Shaping a nanobody against a helical patch of a RidA protein

An arginine projects from a helix of the target, a RidA family protein from Streptomyces, with a second arginine one turn away. Beside this basic pair lies a helical stretch that runs from a proline and small residues to an aspartate and a glutamate. The binder is a nanobody of 114 residues, numbered sequentially along the chain rather than by an antibody scheme. All structures and effects on binding described here come from computation, and none has been measured.

Target sequence: MPLDAHGKLVGEGDAVRQARQVVANLEEQLRAVGSGLAHVVATDVYVVSTDPAALSAVWDVVESSGLSTGPHSSTLLGVACLGYTGQLVEITATAVVPEPS

Starting nanobody: QVQLVESGGGLVQAGGSLRLSCAASGSTVSSVLMGWYRQAPGKQRELVAAISRSGGTYYADSVKGRFTLSRDNAKNTVYLQMNSLKPEDTAVYYCNVYTTEDYWGQGTQVTVSS

Backbone model:
Amino acid sequence: MPLDAHGKLVGEGDAVRQARQVVANLEEQLRAVGSGLAHVVATDVYVVSTDPAALSAVWDVVESSGLSTGPHSSTLLGVACLGYTGQLVEITATAVVPEPS
Amino acid sequence: QVQLVESGGGLVQAGGSLRLSCAASGSTVSSVLMGWYRQAPGKQRELVAAISRSGGTYYADSVKGRFTLSRDNAKNTVYLQMNSLKPEDTAVYYCNVYTTEDYWGQGTQVTVSS
Repeated sequence: MPLDAHGKLVGEGDAVRQARQVVANLEEQLRAVGSGLAHVVATDVYVVSTDPAALSAVWDVVESSGLSTGPHSSTLLGVACLGYTGQLVEITATAVVPEPS
Repeated sequence: QVQLVESGGGLVQAGGSLRLSCAASGSTVSSVLMGWYRQAPGKQRELVAAISRSGGTYYADSVKGRFTLSRDNAKNTVYLQMNSLKPEDTAVYYCNVYTTEDYWGQGTQVTVSS
């Protein structure tokens, strides 16, 4: 979800800014359970658009982030809508939780 | 250190054209996501157009068909060609590079008179 710490939508009308917020939120959520972006093994990226150029712009955000580290499978789709009003981007991630050393 | 210098803003009558330039240093324009944003008085900064590393261009609905974003790798510069300008396009236009951090230019004023 491209929401700030107060639950407000970040980057209304701006899929690139929303993508950046979702990545930041994912990293925080992963850290809270003892994981991180480098431990992600699968990523699903959804963009509200029929324009492949919008998908490419969002993908560049993902590739410039810690989500691009390590081998994993990735899916990038254009969709008709997402569930939150004004939401243009969603990223879900599956990660392993490393054992404590 | 990425530095961005915008130029090409000015005053133009409605229906006219302007070309904005963003010269980059410290980064190669073809290796990063680049974009143009604008901020009108009393409004939030909004995305106008973006060009991905693969060269795909994405436009806000309000400018689609009127604005064209292009990239000149030899000059390490991106251009925003703005045609059929409307008073609603009046804003400060900012060039942006997204890597692990945001980099912004100083902005260039575009004023469209009716």

In the starting model, the binder's CDR1 residue L33 rests on target V16, A57 and D60, while framework residues Y37 and L47 meet target D14. CDR2 lies along the target from A53 to E63, and CDR3 reaches target R20, V61 and S64. Changes always refer to the binder. Each mutant is made from, and compared with, the current lead, initially this starting design.

The first mutant is Y58Q+Y98K. In CDR2, Y58 lies against target A53 and A54; in CDR3, Y98 lies against target R20 and V61. Predicted binding is greatly reduced, and the nanobody can no longer be placed reliably. Both aromatic rings are gone, and the lysine would bring positive charge close to the target's arginine, a plausible source of repulsion.

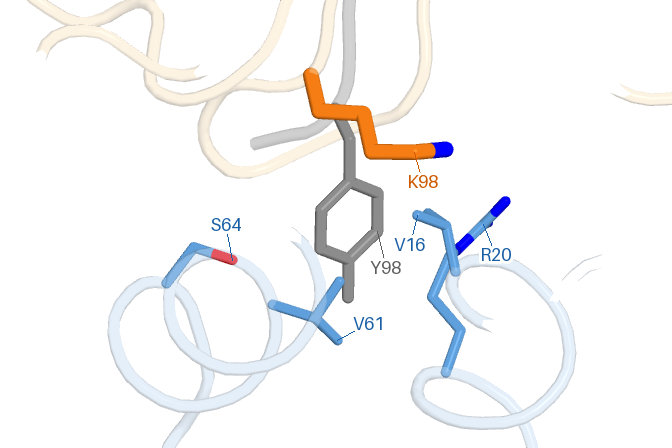
Y98K laid onto the earlier pose near target V16, R20, V61 and S64, with the old side chain gray, the new one orange and target residues blue. Dashes in these pictures mark polar contacts in a single prediction; a bond that most other predictions lack is treated as absent in the text.

S52R+T57E alters two CDR2 residues: S52, which contacts target S56, and T57, which grazes target D51 and A53. The pair is predicted to impair binding severely, leaving no trustworthy pose. Arginine may be too large for the serine's place, and glutamate may be repelled by target D51.

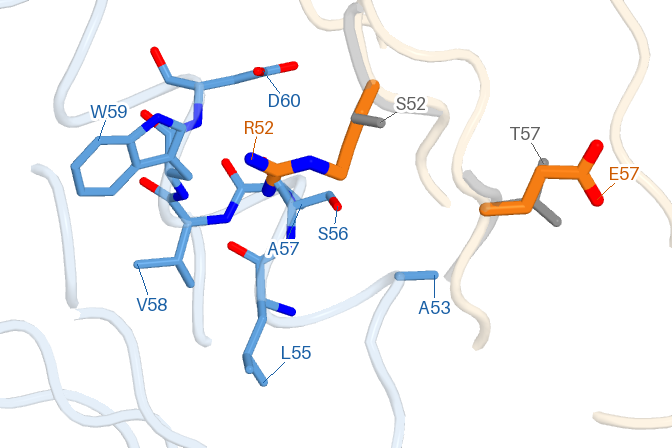
S52R+T57E superimposed on the earlier pose, beside target A53 and L55 through D60.

R53Y+Y58P replaces the tyrosine over the target's alanines together with CDR2 residue R53, which forms salt bridges with target D60 and E63 and a backbone hydrogen bond to D60. Predicted binding falls sharply, and the placement becomes uncertain. Tyrosine cannot supply the lost charge, and proline could distort the binder's backbone.

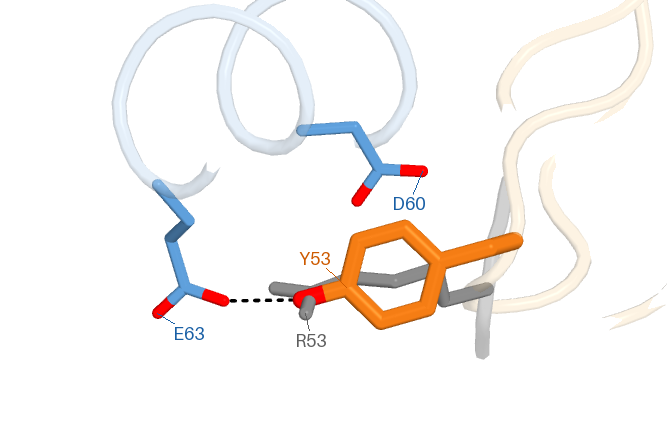
R53Y with target D60 and E63.

S52G+T99S trims the serine facing target S56 and the CDR3 threonine that has a backbone hydrogen bond to target S64. Small as they are, these changes are predicted to impair binding greatly. No reliable complex emerges, and the earlier contacts do not explain why, though added loop flexibility is possible.

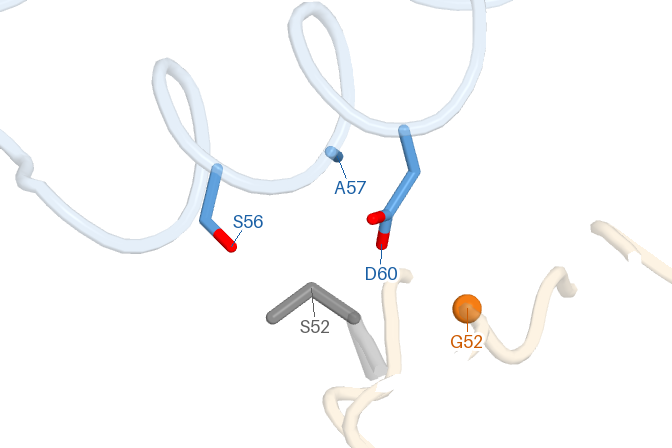
S52G near target S56, A57 and D60.

S52R+R53M removes the serine at target S56 and the arginine at target D60 and E63, shifting the positive charge back one position. Predicted binding is much reduced, with no settled pose. The relocated arginine may crowd the helix, while neutral methionine cannot form salt bridges.

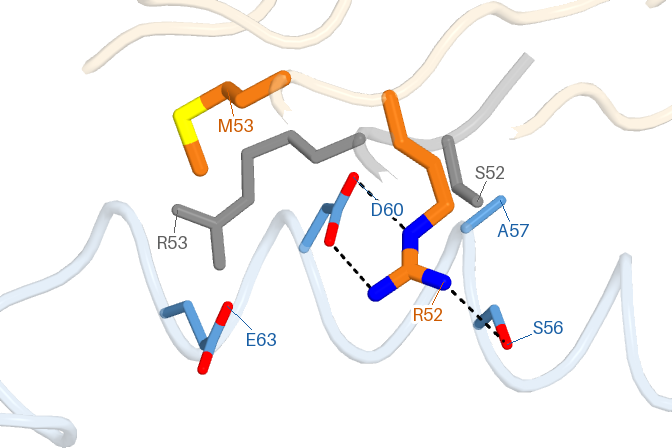
S52R+R53M beside target S56, A57, D60 and E63.

G56L adds a side chain to a CDR2 glycine that only brushes target A53. It is predicted to improve binding and becomes the current lead. The leucine packs against target P52, A53 and S56, and the binder's S52 and S54 both gain hydrogen bonds to target S56. Proline and alanine offer a nonpolar surface that glycine cannot cover, so leucine probably buries it and steadies the neighboring loop.

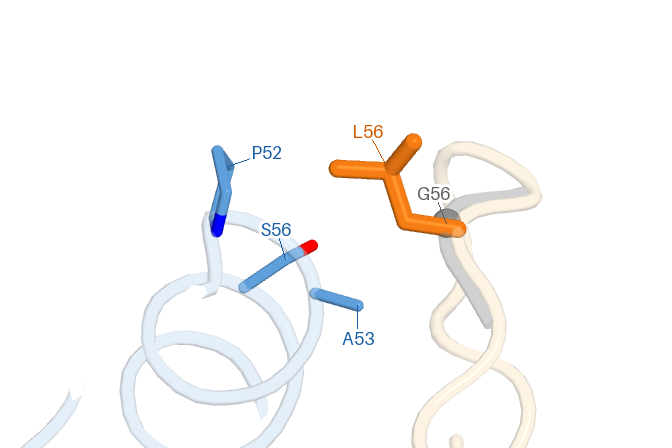
G56L with target P52, A53 and S56.

R53N+N96Y changes the arginine paired with target D60 and E63 and a CDR3 asparagine at the fringe of target R17. A large loss of binding is predicted, and the docking is unreliable. Asparagine is short and uncharged, a poor partner for the acidic pair, but the bulky tyrosine may also interfere.

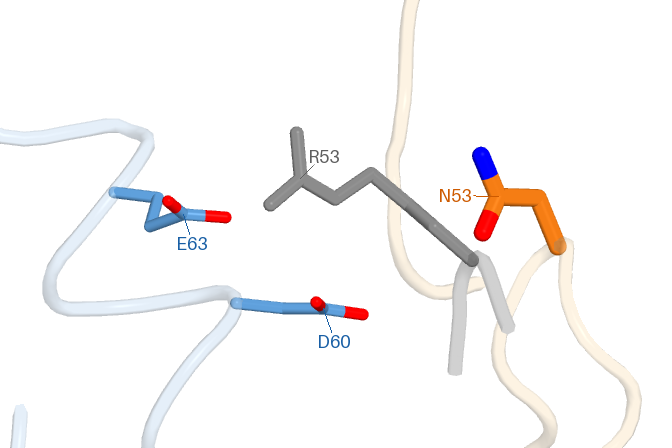
R53N overlaid on the earlier pose, with target D60 and E63.

L56G+Y98K withdraws the leucine from target P52, A53 and S56 and replaces the tyrosine beside target R20. Predicted binding drops steeply, and no dependable pose remains. This sequence differs from the starting design, which does have a pose, only by Y98K. The lysine is therefore enough to unsettle that model, probably because it faces a positively charged surface.

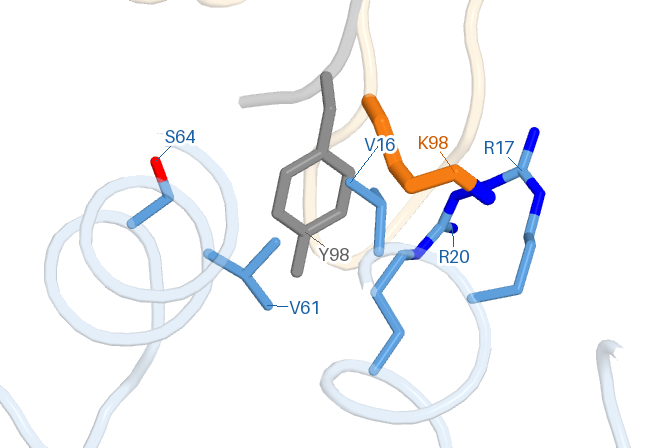
Y98K placed on the earlier pose among target V16, R17, R20, V61 and S64.

T100A shortens a CDR3 residue in marginal contact with target S64. Predicted binding is essentially unchanged, and the lead keeps its threonine. The alanine makes a backbone hydrogen bond to target R20, an interaction that needs no particular side chain, which may explain the tolerance.

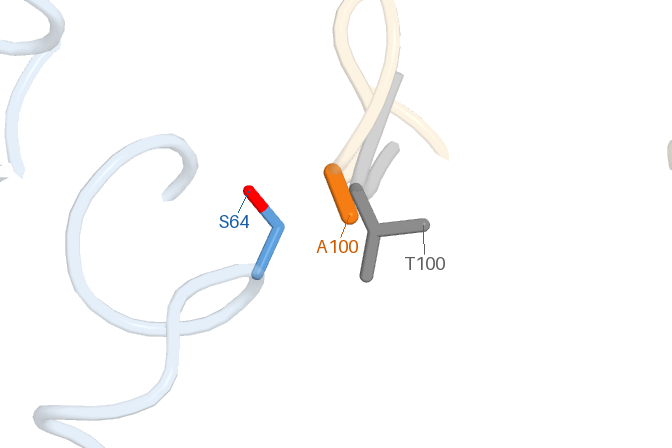
T100A near target S64.

R53N+Y98N puts asparagine in place of both the arginine at target D60 and E63 and the tyrosine at target R20. The mutant is predicted to impair binding heavily and has no convincing orientation. It gives up charge pairing in one loop and side-chain reach in the other, and either could be responsible.

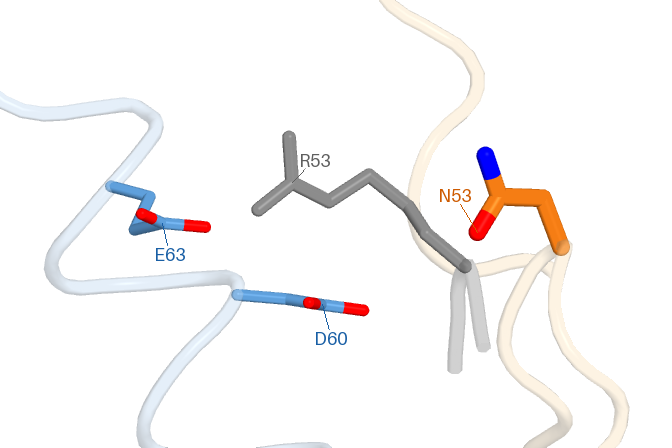
R53N set onto the earlier pose beside target D60 and E63.

S54A+N96G removes a CDR2 hydroxyl that hydrogen bonds to target S56, along with the side chain skirting target R17. Predicted binding stays about level, so neither change is kept. The binder's A54 just touches target S56, and G96 has no stable contact. Its Y98 moves from target R20 and V61 to V16, and T99 gains a backbone hydrogen bond to target R20. The serine's bond appears dispensable, unless this rearrangement compensates for it.

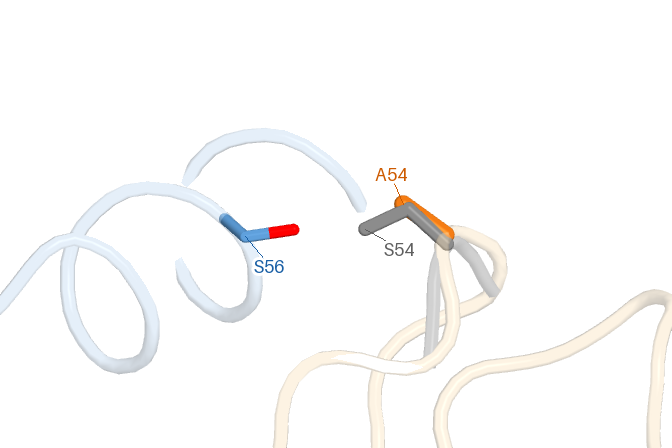
S54A with target S56.

L56H+T57A exchanges the leucine covering target P52, A53 and S56 and the threonine at the edge of target A53. Predicted binding is reduced, and the pose is in doubt. The more polar histidine probably suits this surface less well than leucine, although the alanine may contribute.

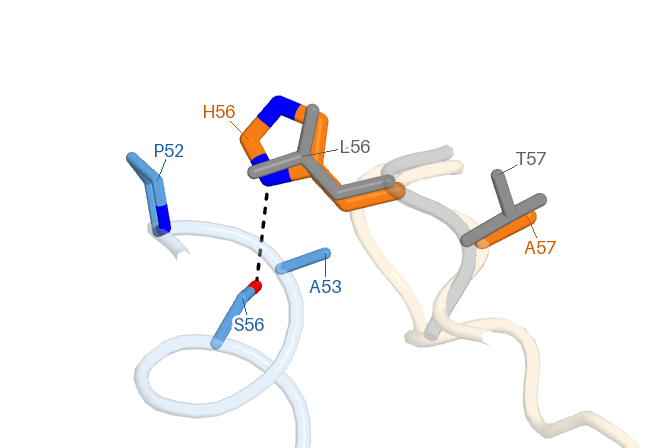
L56H+T57A beside target P52, A53 and S56.

R53K+D102E preserves the charge at two positions. R53 pairs with target D60 and E63, while D102 in CDR3 forms salt bridges with target R17 and R20 in the current lead. Predicted binding is improved, and both changes are carried forward. K53 retains the packing and backbone hydrogen bond at target D60 but forms a salt bridge only with E63; E102 pairs only with target R17. Fewer salt bridges do not explain a gain. The new side chains may fit with less strain, but neither can be credited separately.

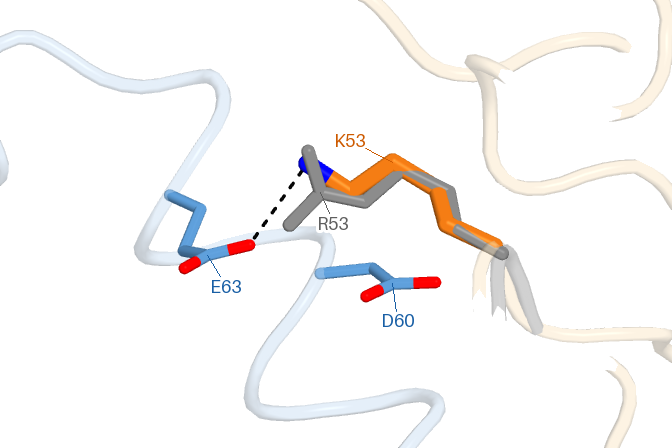
R53K with target D60 and E63.

T57W+Y58N enlarges the residue that skims target A53 and shrinks the one lying on target A53 and A54. Binding is predicted to suffer badly, and the model finds no credible placement. Tryptophan may be difficult to accommodate, while asparagine offers the alanines little nonpolar surface.

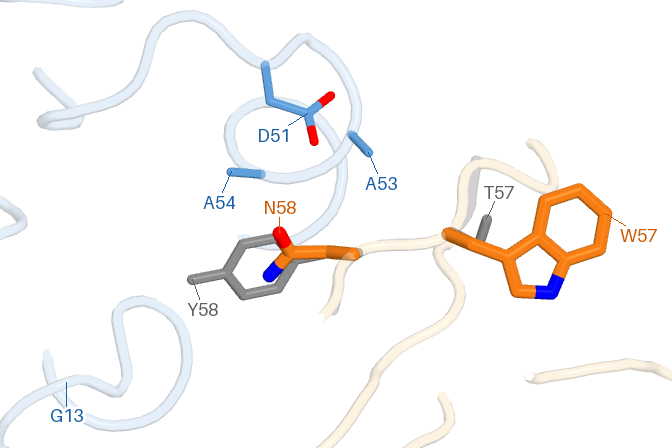
T57W+Y58N near target G13, D51, A53 and A54.

T57V+Y98F removes a hydroxyl at each position. T57 scarcely meets target A53, whereas Y98 now packs against target V16 and R20 and hydrogen bonds to R17. The pair is predicted to improve binding and gives the new lead. V57 remains peripheral, and F98 loses the hydrogen bond but packs against all three target residues. The ring may sit well on the valine and the arginines' hydrocarbon stems, though V57 could also help by stabilizing the binder's strand.

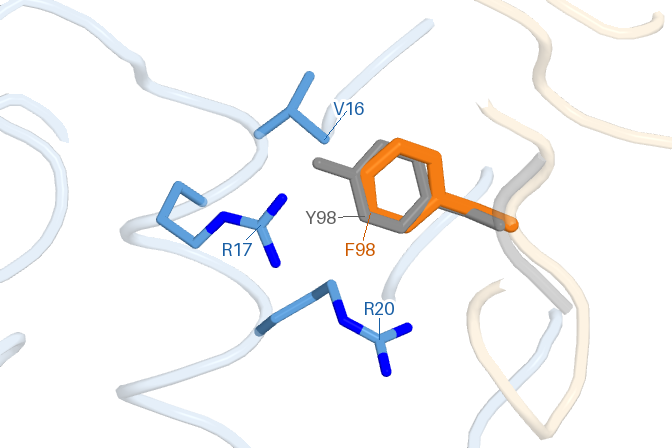
Y98F among target V16, R17 and R20.

S54A+F98Q changes the serine bonded to target S56 and the phenylalanine against target V16, R17 and R20. Predicted binding is improved, and the lead takes both changes. The binder's A54 keeps only a light contact with target S56, while Q98 packs against target V16 and R20 and hydrogen bonds to R20. Position 98 thus need not be aromatic. Glutamine has more reach than asparagine and lacks lysine's charge, so it plausibly suits this arginine. The earlier neutral mutant containing S54A points toward Q98 as the source of the gain, without isolating it.

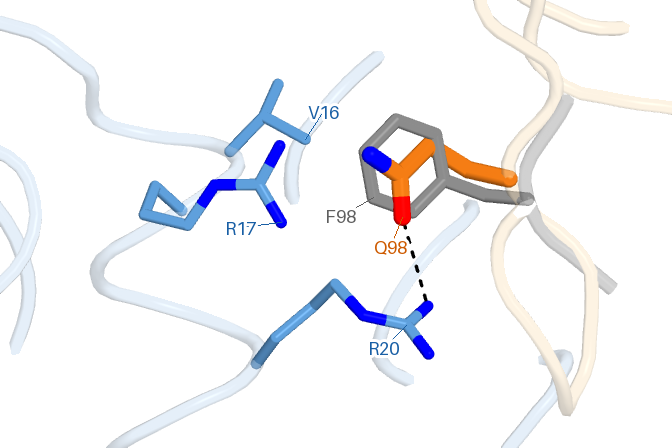
F98Q with target V16, R17 and R20.

K53R+Y58N replaces the lysine at target D60 and E63 and the tyrosine on target A53 and A54. These changes are predicted to impair binding. R53 keeps the backbone hydrogen bond and the salt bridge to target E63 but does not pack on D60, and N58 still reaches both alanines. In the framework, L47 leaves target D14 and W104 meets target R17. Thinner coverage of the alanines or a small shift of the whole binder could account for the loss.

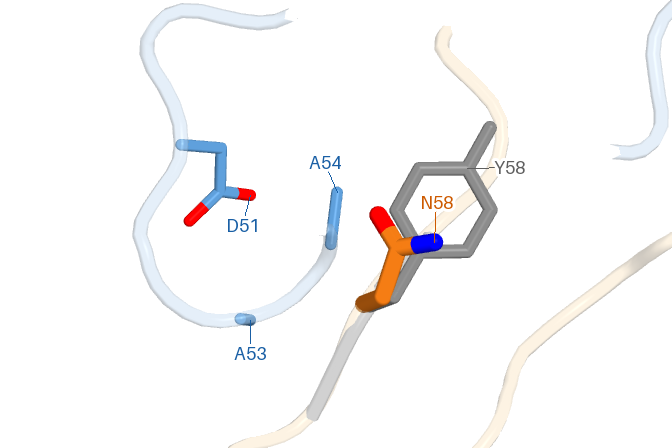
Y58N beside target D51, A53 and A54.

L33F+T99K enlarges the leucine on target V16, A57 and D60 and the threonine that has backbone hydrogen bonds to target R20 and S64. Predicted binding is far weaker. F33 meets the same residues as leucine, and E102 gains contact with target R20, but K99 keeps only the bond to S64. The ring may crowd the center of the interface, or the lysine may be repelled by the target's arginine.

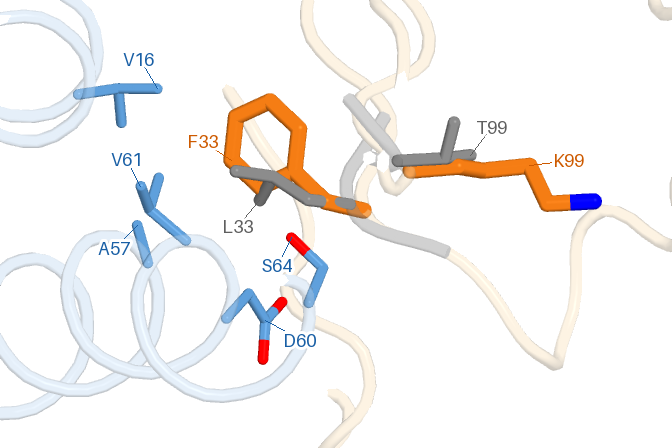
L33F+T99K with target V16, A57, D60, V61 and S64.

The best design overall is the lead produced by S54A+F98Q. Relative to the start it carries R53K+S54A+G56L+T57V+Y98Q+D102E, its predicted binding is greatly improved, and its interface is modelled with confidence.

Final nanobody: QVQLVESGGGLVQAGGSLRLSCAASGSTVSSVLMGWYRQAPGKQRELVAAISKAGLVYYADSVKGRFTLSRDNAKNTVYLQMNSLKPEDTAVYYCNVQTTEEYWGQGTQVTVSS

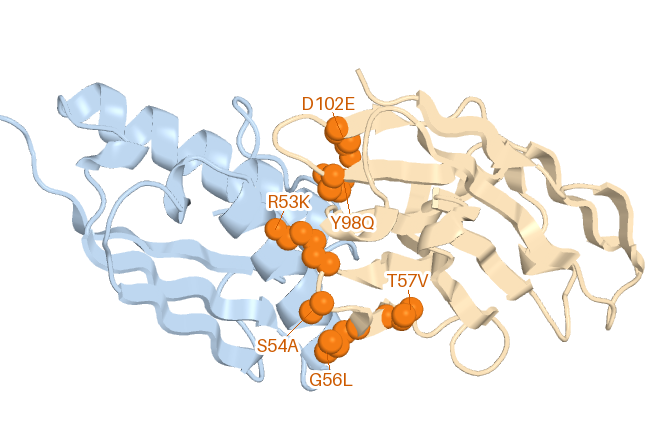
The whole final complex, with the target pale blue, the binder pale orange and side chains that differ from the start as orange spheres.

Along CDR2, the predictions favor nonpolar cover for the target's small residues and a positive charge for its acids. Leucine at binder position 56, over target P52, A53 and S56, is the only gain traced to a single change. Tyrosine at 58 covers target A53 and A54, serine at 52 bonds to target S56, and lysine or arginine at 53 faces target D60 and E63, with lysine in the best design. L33, Y37 and L47 complete the footprint around target V16, A57 and D14.

In CDR3, the predictions favor an uncharged residue at 98 long enough to reach target V16 and R20, preferably glutamine, and an acid at 102 for target R17. The backbone at 99 and 100 bonds to target R20, with further bonds to S64, while the side chains at 54 and 100 seem tolerant of alanine. The clearest thing to avoid is lysine at 98. Losing the charge at 53, replacing S52 or Y58, and putting larger residues at 33, 57 or 99 also accompany poorer predicted binding, although these warnings rest on paired changes.